The target was a bacterial low-complexity protein.

Target sequence: MILRQLVTFLLAITFYFSALPAQAATKYAPPLSFSNAQLSGQDFSGQTLPAAEFSNANLFETNFANANLRGAVMSASIMNKANLHAADLTYAMVDQANLTDADLSDAVLVESILLRSIFENTNIAGADFTDALLDGGQIRELCQIASGVNSQTGVSTRESLGCR

Starting minibinder sequence: MIKVFSDEESAEEYIRNYDRAFVFRSETGRYIVVYDDDDIDDDIFEEIVARVYKRYGSPIEVVEVEE

In silico complex, binder last:
Amino acid sequence: MILRQLVTFLLAITFYFSALPAQAATKYAPPLSFSNAQLSGQDFSGQTLPAAEFSNANLFETNFANANLRGAVMSASIMNKANLHAADLTYAMVDQANLTDADLSDAVLVESILLRSIFENTNIAGADFTDALLDGGQIRELCQIASGVNSQTGVSTRESLGCR
Amino acid sequence: MIKVFSDEESAEEYIRNYDRAFVFRSETGRYIVVYDDDDIDDDIFEEIVARVYKRYGSPIEVVEVEE
């Protein structure tokens, strides 16, 4: 009897938290600052990091897969070989970042700031760049390799960049 | 462009190098500097500022050089 009550209680807690909207969870988590931090190889996958500050951070080979990075500040960060697969970067400041060899596949970059970021050998398949701030040269480069549809937003990567 | 400082004095010193710059206070008490470094179209710079304004509210310091 006690075990059934504990399982029911645990299921109710899990179900309750899974029903919370992402915005409500953001209100309960204070923003984190990792500005100037050395975080190479760190694993933030699946973490909720809204408004987190990574400015000028070393994020070489850092794992952000499936992370909530809405409104994160990643200006001037080193993200070479970082895994951002399916990360939510909506409203993020990702200007002046090095994304060489990074994985942005299926990432949501809606309304992000990406100016002066380097996309050399970056995987953007399925990424959603809707309303992202990019210059004409960056858009031309990204359009040469753009493919796929974002699994979260349903938006084509090519459409999101305005290719063609 | 955007640069983040840990103290207000460093941010204020930095913006004096630019004709247009804005300093915002972040939620962690850091200083978000938005500055026009001559390579950005005016329209794009103003859009950056608008997005940061929406996020952080009024800047605590502004530099705009008149003609």

All structures and outcomes were computed rather than measured, with each swap judged by its predicted interface.

## Mutant 1: R51->K

With R51->K, in the binder's second helix, predicted affinity fell sharply. Arginine had hydrogen-bonded to the target backbone at E111, S112 and D131 and lain against E111, I113 and L133. Lysine kept only the D131 bond and the I113 and L133 contacts, probably because its tip cannot span as much backbone. A new salt bridge from binder K54 to target E111 did not make up the difference.

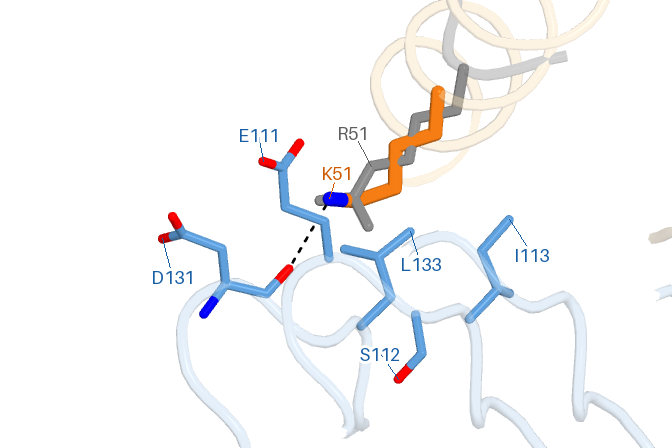
R51->K beside target E111, S112, I113, D131 and L133, with the old side chain gray, the new one orange and target residues blue. In every panel, a dashed line is a polar contact in that particular model; some don't hold up in repeat predictions, and the text doesn't count them.

## Mutant 2: I2->H

The first-strand swap I2->H was strongly disfavored by the calculation. Isoleucine had nestled against target S75, M93 and D95, with a backbone hydrogen bond to Q96. The mutant could not be placed reliably on the target, suggesting that a polar ring is a poor substitute for a branched hydrocarbon here.

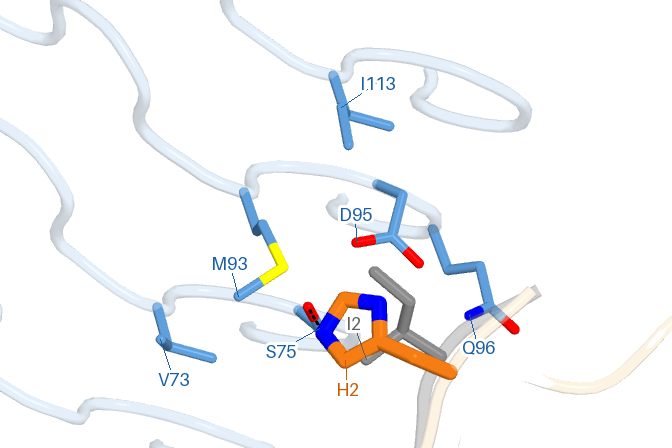
I2->H among target V73, S75, M93, D95, Q96 and I113.

## Mutant 3: E64->D

E64->D left predicted binding essentially unchanged. Neither acid made a lasting contact with the target from this spot on the binder's fourth strand, so length presumably mattered little. The starting design remained the running best.

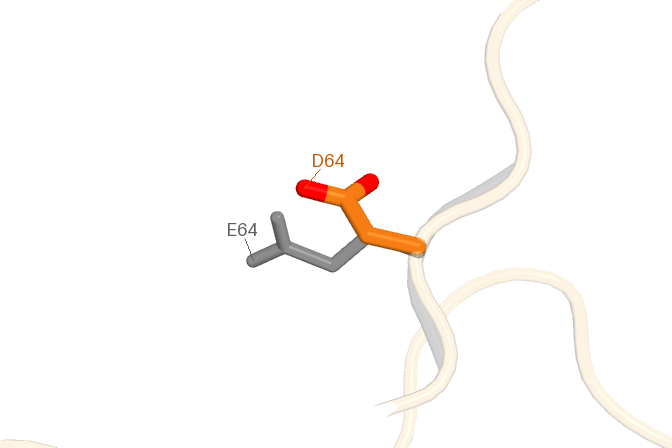
E64->D, with no target residue near enough to be drawn.

## Mutant 4: M1->Y

After M1->Y, at the start of the binder's first strand, the modelled interface deteriorated greatly. Methionine had lain across target D95, Q96, L115 and R116. Tyrosine stayed against L115 and R116 and added a hydrogen bond to R116, but lost D95 and Q96. A flexible chain may follow this surface better than a rigid ring.

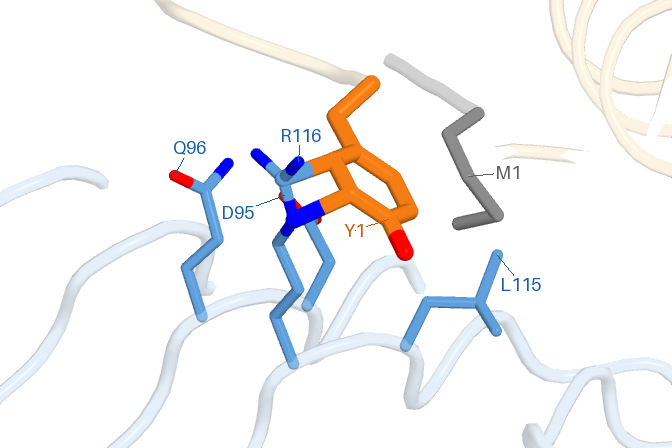
M1->Y beside target D95, Q96, L115 and R116.

## Mutant 5: R55->L

With R55->L, in the binder's second helix, the modelled interface improved. Arginine had rested on target G71 and hydrogen-bonded to its backbone, whereas leucine only grazed target Y91 and M93. These contacts do not readily explain the gain, though a nonpolar residue may sit more comfortably near those side chains than a charged one. This mutant became the running best.

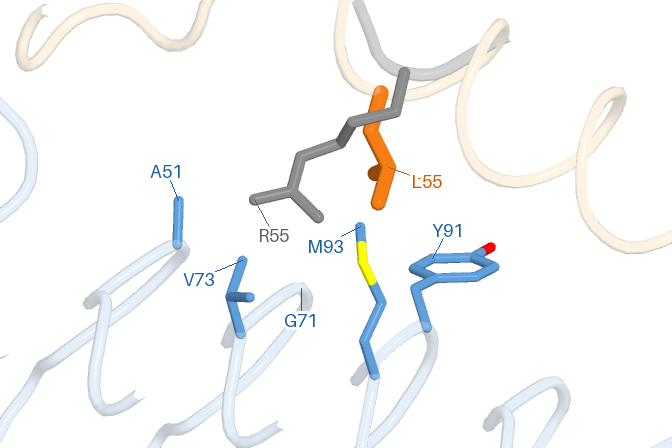
R55->L with target A51, G71, V73, Y91 and M93.

## Mutant 6: I40->E

Adding the loop swap I40->E to the R55->L design reduced predicted binding. A glancing contact with target R116 became a salt bridge, which would ordinarily look helpful. Binder D37 had already paired with that arginine in the starting design, so another acid may have added little while costing some nonpolar surface.

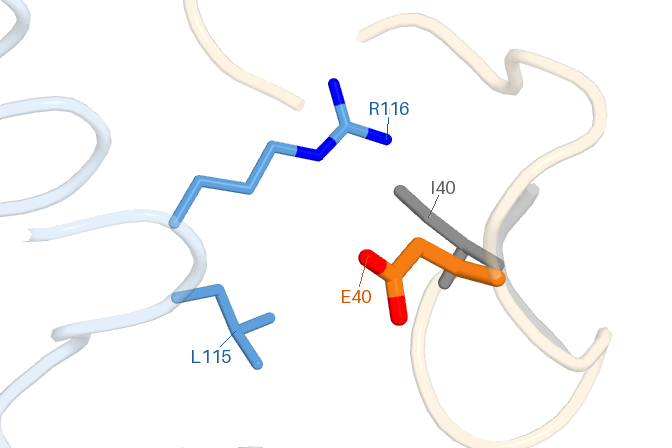
I40->E near target L115 and R116, with the old binder laid onto the new pose.

## Mutant 7: R51->K

R51->K, now in the presence of binder L55, made the modelled interaction weaker. Lysine again held on to target I113, L133 and the D131 backbone while giving up the backbone bonds to E111 and S112. Arginine's broader hydrogen-bonding group still seemed useful in this design.

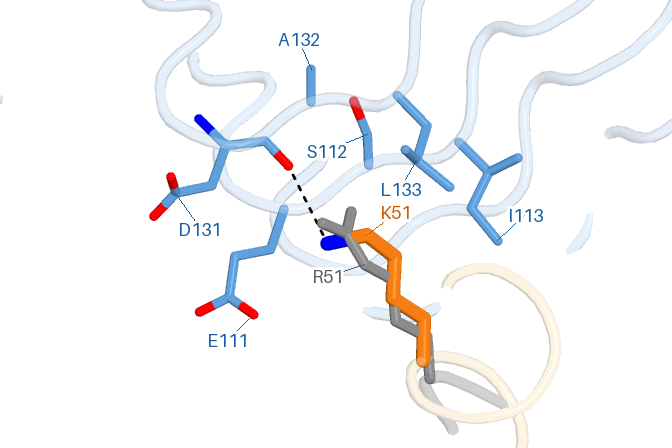
R51->K beside target E111, S112, I113, D131, A132 and L133.

## Mutant 8: V52->M

Predicted affinity fell with V52->M, in the binder's second helix. Both side chains met target M93, but their neighbors rearranged: binder I48 moved from target L115 to I113, and binder R51 lost its contact with I113. The longer methionine probably disturbed packing that the compact valine allowed.

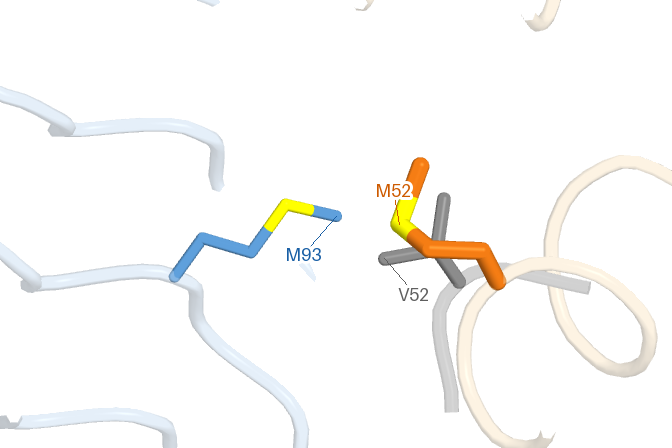
V52->M next to target M93.

## Mutant 9: E27->V

The calculation disfavored E27->V, in a binder loop. Glutamate and valine both leaned on target P31, so the contacts leave the loss unexplained. The loop may simply accommodate an acidic side chain better than a branched, nonpolar one.

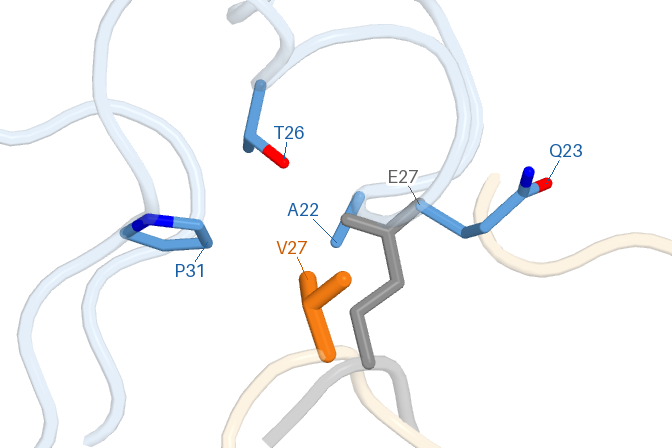
E27->V with target A22, Q23, T26 and P31.

## Mutant 10: I44->V

I44->V, in the binder's second helix, left the modelled interaction about as strong as before. Either residue only brushed target L115, so the methyl group that was removed had apparently contributed little. The swap was not carried forward.

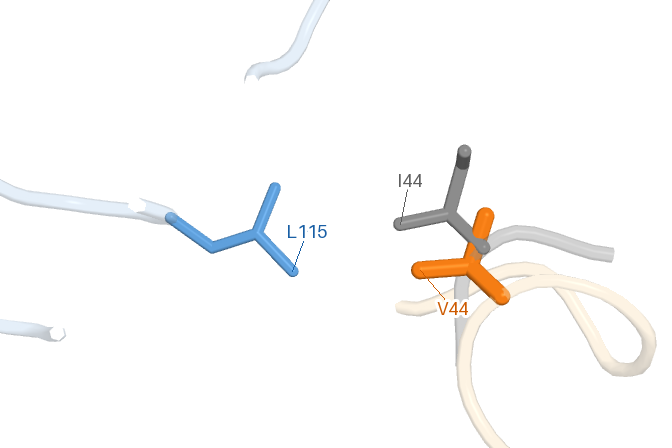
I44->V next to target L115.

## Mutant 11: E47->L

With E47->L, also in the second helix, predicted binding was greatly reduced. Leucine lay against target L133 just as glutamate had, but the binder as a whole shifted on the target. Although pairing two leucines looks sensible, the acid may have helped to maintain the original orientation.

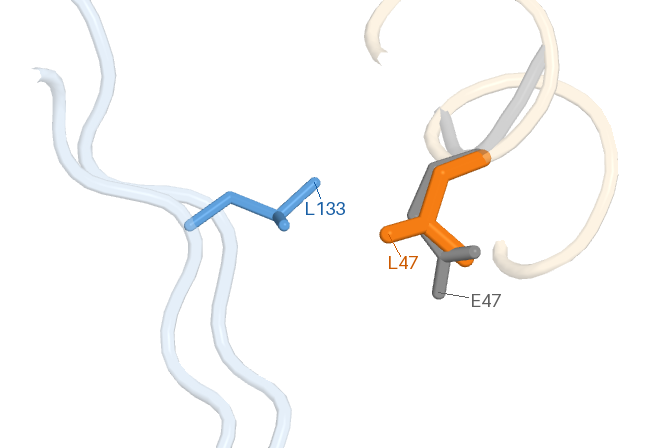
E47->L beside target L133, with the old binder laid onto the new pose.

## Mutant 12: K54->L

The modelled interaction got much weaker with K54->L. From the binder's second helix, lysine had lightly touched target Y91 and E111, while leucine made no persistent contact. The loss was large for so faint a touch, and may reflect attraction between lysine and the acidic E111, which does not require close packing.

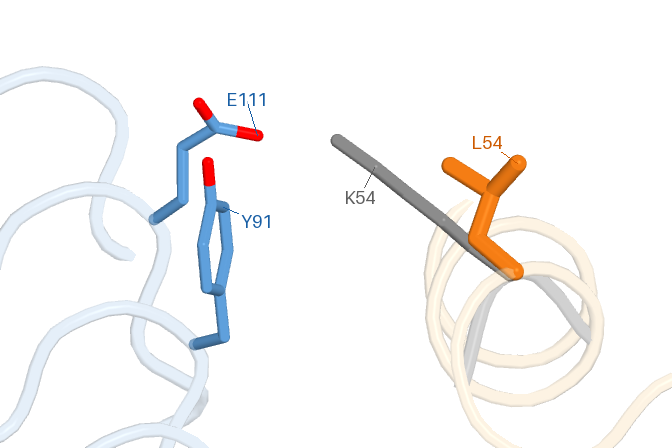
K54->L with target Y91 and E111.

## Mutant 13: V52->Y

V52->Y caused a steep fall in predicted affinity. Valine had sat against target M93, and with tyrosine no dependable binding arrangement emerged. Together with the methionine result, this suggested that binder position 52 has little room for a larger side chain.

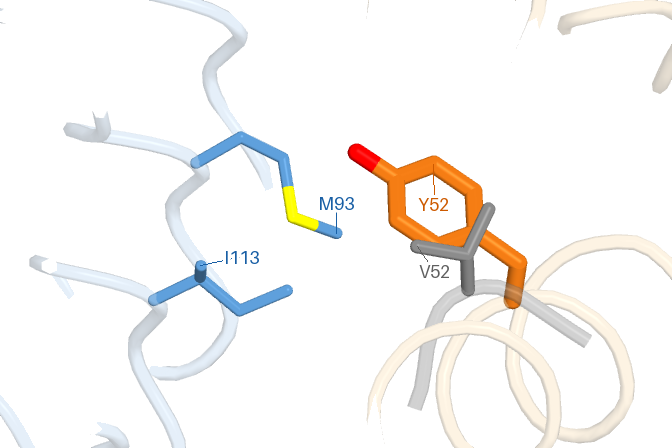
V52->Y beside target M93 and I113.

## Mutant 14: R51->Y

R51->Y was heavily disfavored by the calculation. The mutant's placement was too uncertain for contacts to be assigned. A stiff aromatic ring presumably could not reach the target backbone around E111, S112 and D131 as arginine did, or even in part as lysine did.

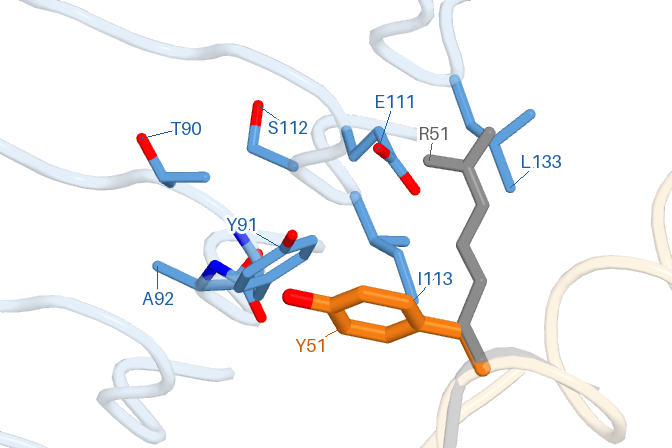
R51->Y near target Y91, E111, S112, I113 and L133, with the mutant laid onto the earlier design's pose.

## Mutant 15: V4->T

The modelled interface deteriorated with V4->T, in the binder's first strand. Valine's packing against target S55 gave way to a hydrogen bond from the similarly shaped threonine. Meanwhile, target S33 lost both its contact with binder T28 and its hydrogen bond to binder R30. The new bond seemingly did not repay that disturbance.

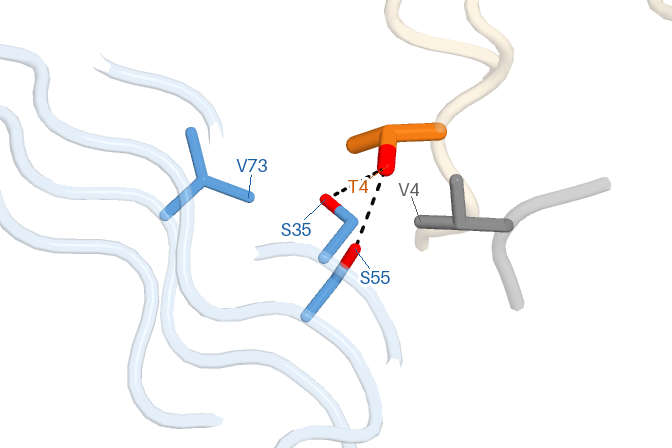
V4->T with target S35, S55 and V73.

## Mutant 16: R30->S

Predicted affinity rose with R30->S, in the binder's third strand. In the running best, arginine had hydrogen-bonded to target S33 and rested against S35. Serine bonded to target E53 instead, the same acid engaged by binder S26 and T28. A cluster of small hydroxyl groups plausibly suits that carboxylate and relieves crowding. The design with R55->L/R30->S became the running best.

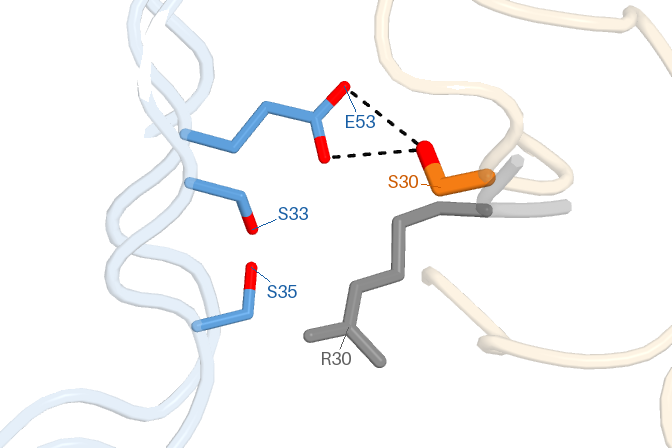
R30->S beside target S33, S35 and E53.

## Mutant 17: E27->D

Predicted binding was about unchanged by E27->D. The shorter acid preserved the binder loop's contact with target P31. Set beside the valine result, this hinted that charge or polarity mattered more than length here. Glutamate stayed in the running best.

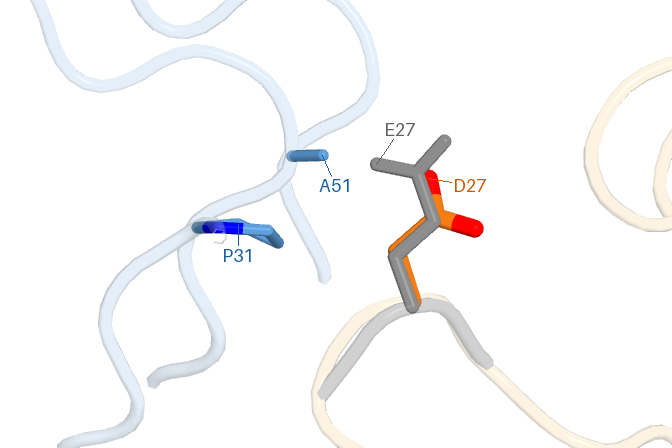
E27->D with target P31 and A51.

## Mutant 18: R51->K

R51->K, this time alongside binder L55 and S30, left predicted affinity roughly level. Lysine again lacked the backbone bonds to target E111 and S112 and kept D131 and I113, but it also touched L133, which arginine no longer did. Elsewhere, binder I32 gained contact with target M93 and binder K54 with target Y91, while binder T28 lost target S33. The added packing may have offset the missing bonds. Arginine was retained.

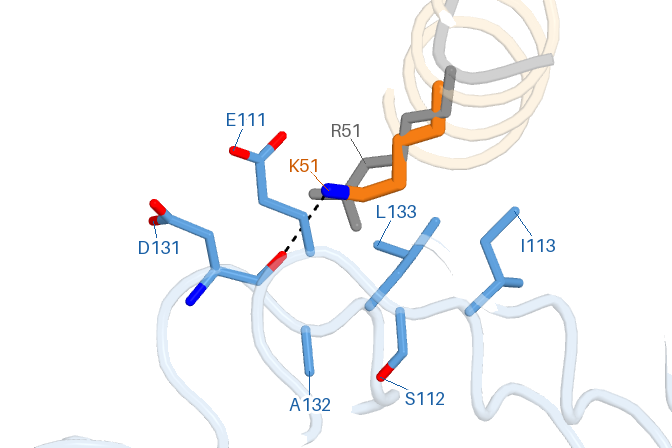
R51->K among target E111, S112, I113, D131, A132 and L133.

## Mutant 19: I40->L

The calculation was largely indifferent to I40->L. Like isoleucine, leucine only skimmed target R116, so this binder loop seemed to accept either nonpolar shape more readily than glutamate. The swap was not adopted.

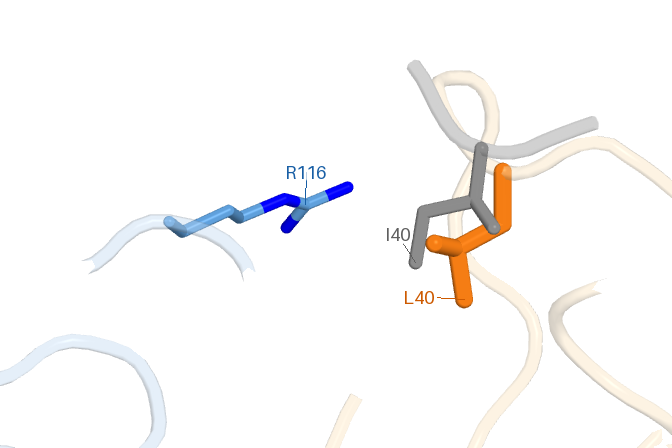
I40->L next to target R116.

## The overall best design

The best design carried R55->L/R30->S. Its predicted binding was greatly improved over the start, and its interface was modelled with confidence.

Final sequence: MIKVFSDEESAEEYIRNYDRAFVFRSETGSYIVVYDDDDIDDDIFEEIVARVYKLYGSPIEVVEVEE

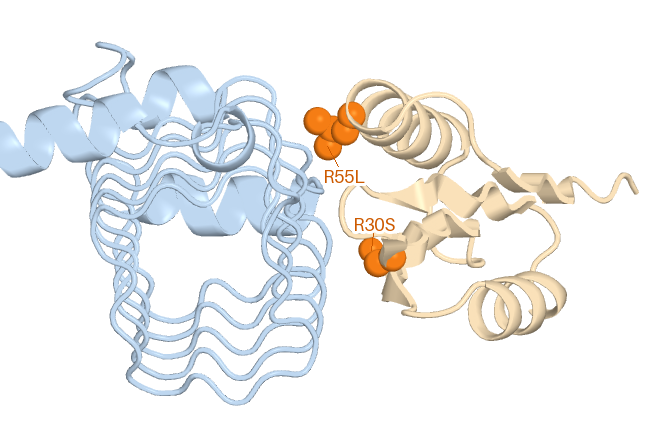
The whole final complex, with the target pale blue, the binder pale orange and the side chains changed by R55->L/R30->S as orange spheres.

## What this target wants from a binder

The predictions favored a binder that covered the target's loops with well-fitted nonpolar side chains. On the binder's first strand, that meant a flexible M1 across target D95, Q96, L115 and R116, a branched I2 against target S75, M93 and D95, and V4 against target S55. On the second helix, binder I48 met target L115, while a compact V52 joined Y56 against target M93. Leucine was preferred to arginine at nearby binder position 55.

Around this packing, the calculation favored particular polar partners. Small hydroxyl residues at binder positions 26, 28 and 30 bonded to target E53. Binder D37 paired with target R116, and binder K54 with target E111. Arginine was the most dependable choice at binder position 51, facing the target backbone at E111, S112 and D131, and lysine matched it only once both retained swaps were present. Either acid served at binder position 27, and conservative swaps were tolerated at 40, 44 and 64.

The predictions argued against the rings tried at binder positions 1, 2, 51 and 52, against extra length at 52, and against nonpolar replacements for binder E27, E47 or K54. They also did not reward every new polar contact: threonine at binder position 4 and glutamate at 40 each made one, and both lowered predicted affinity.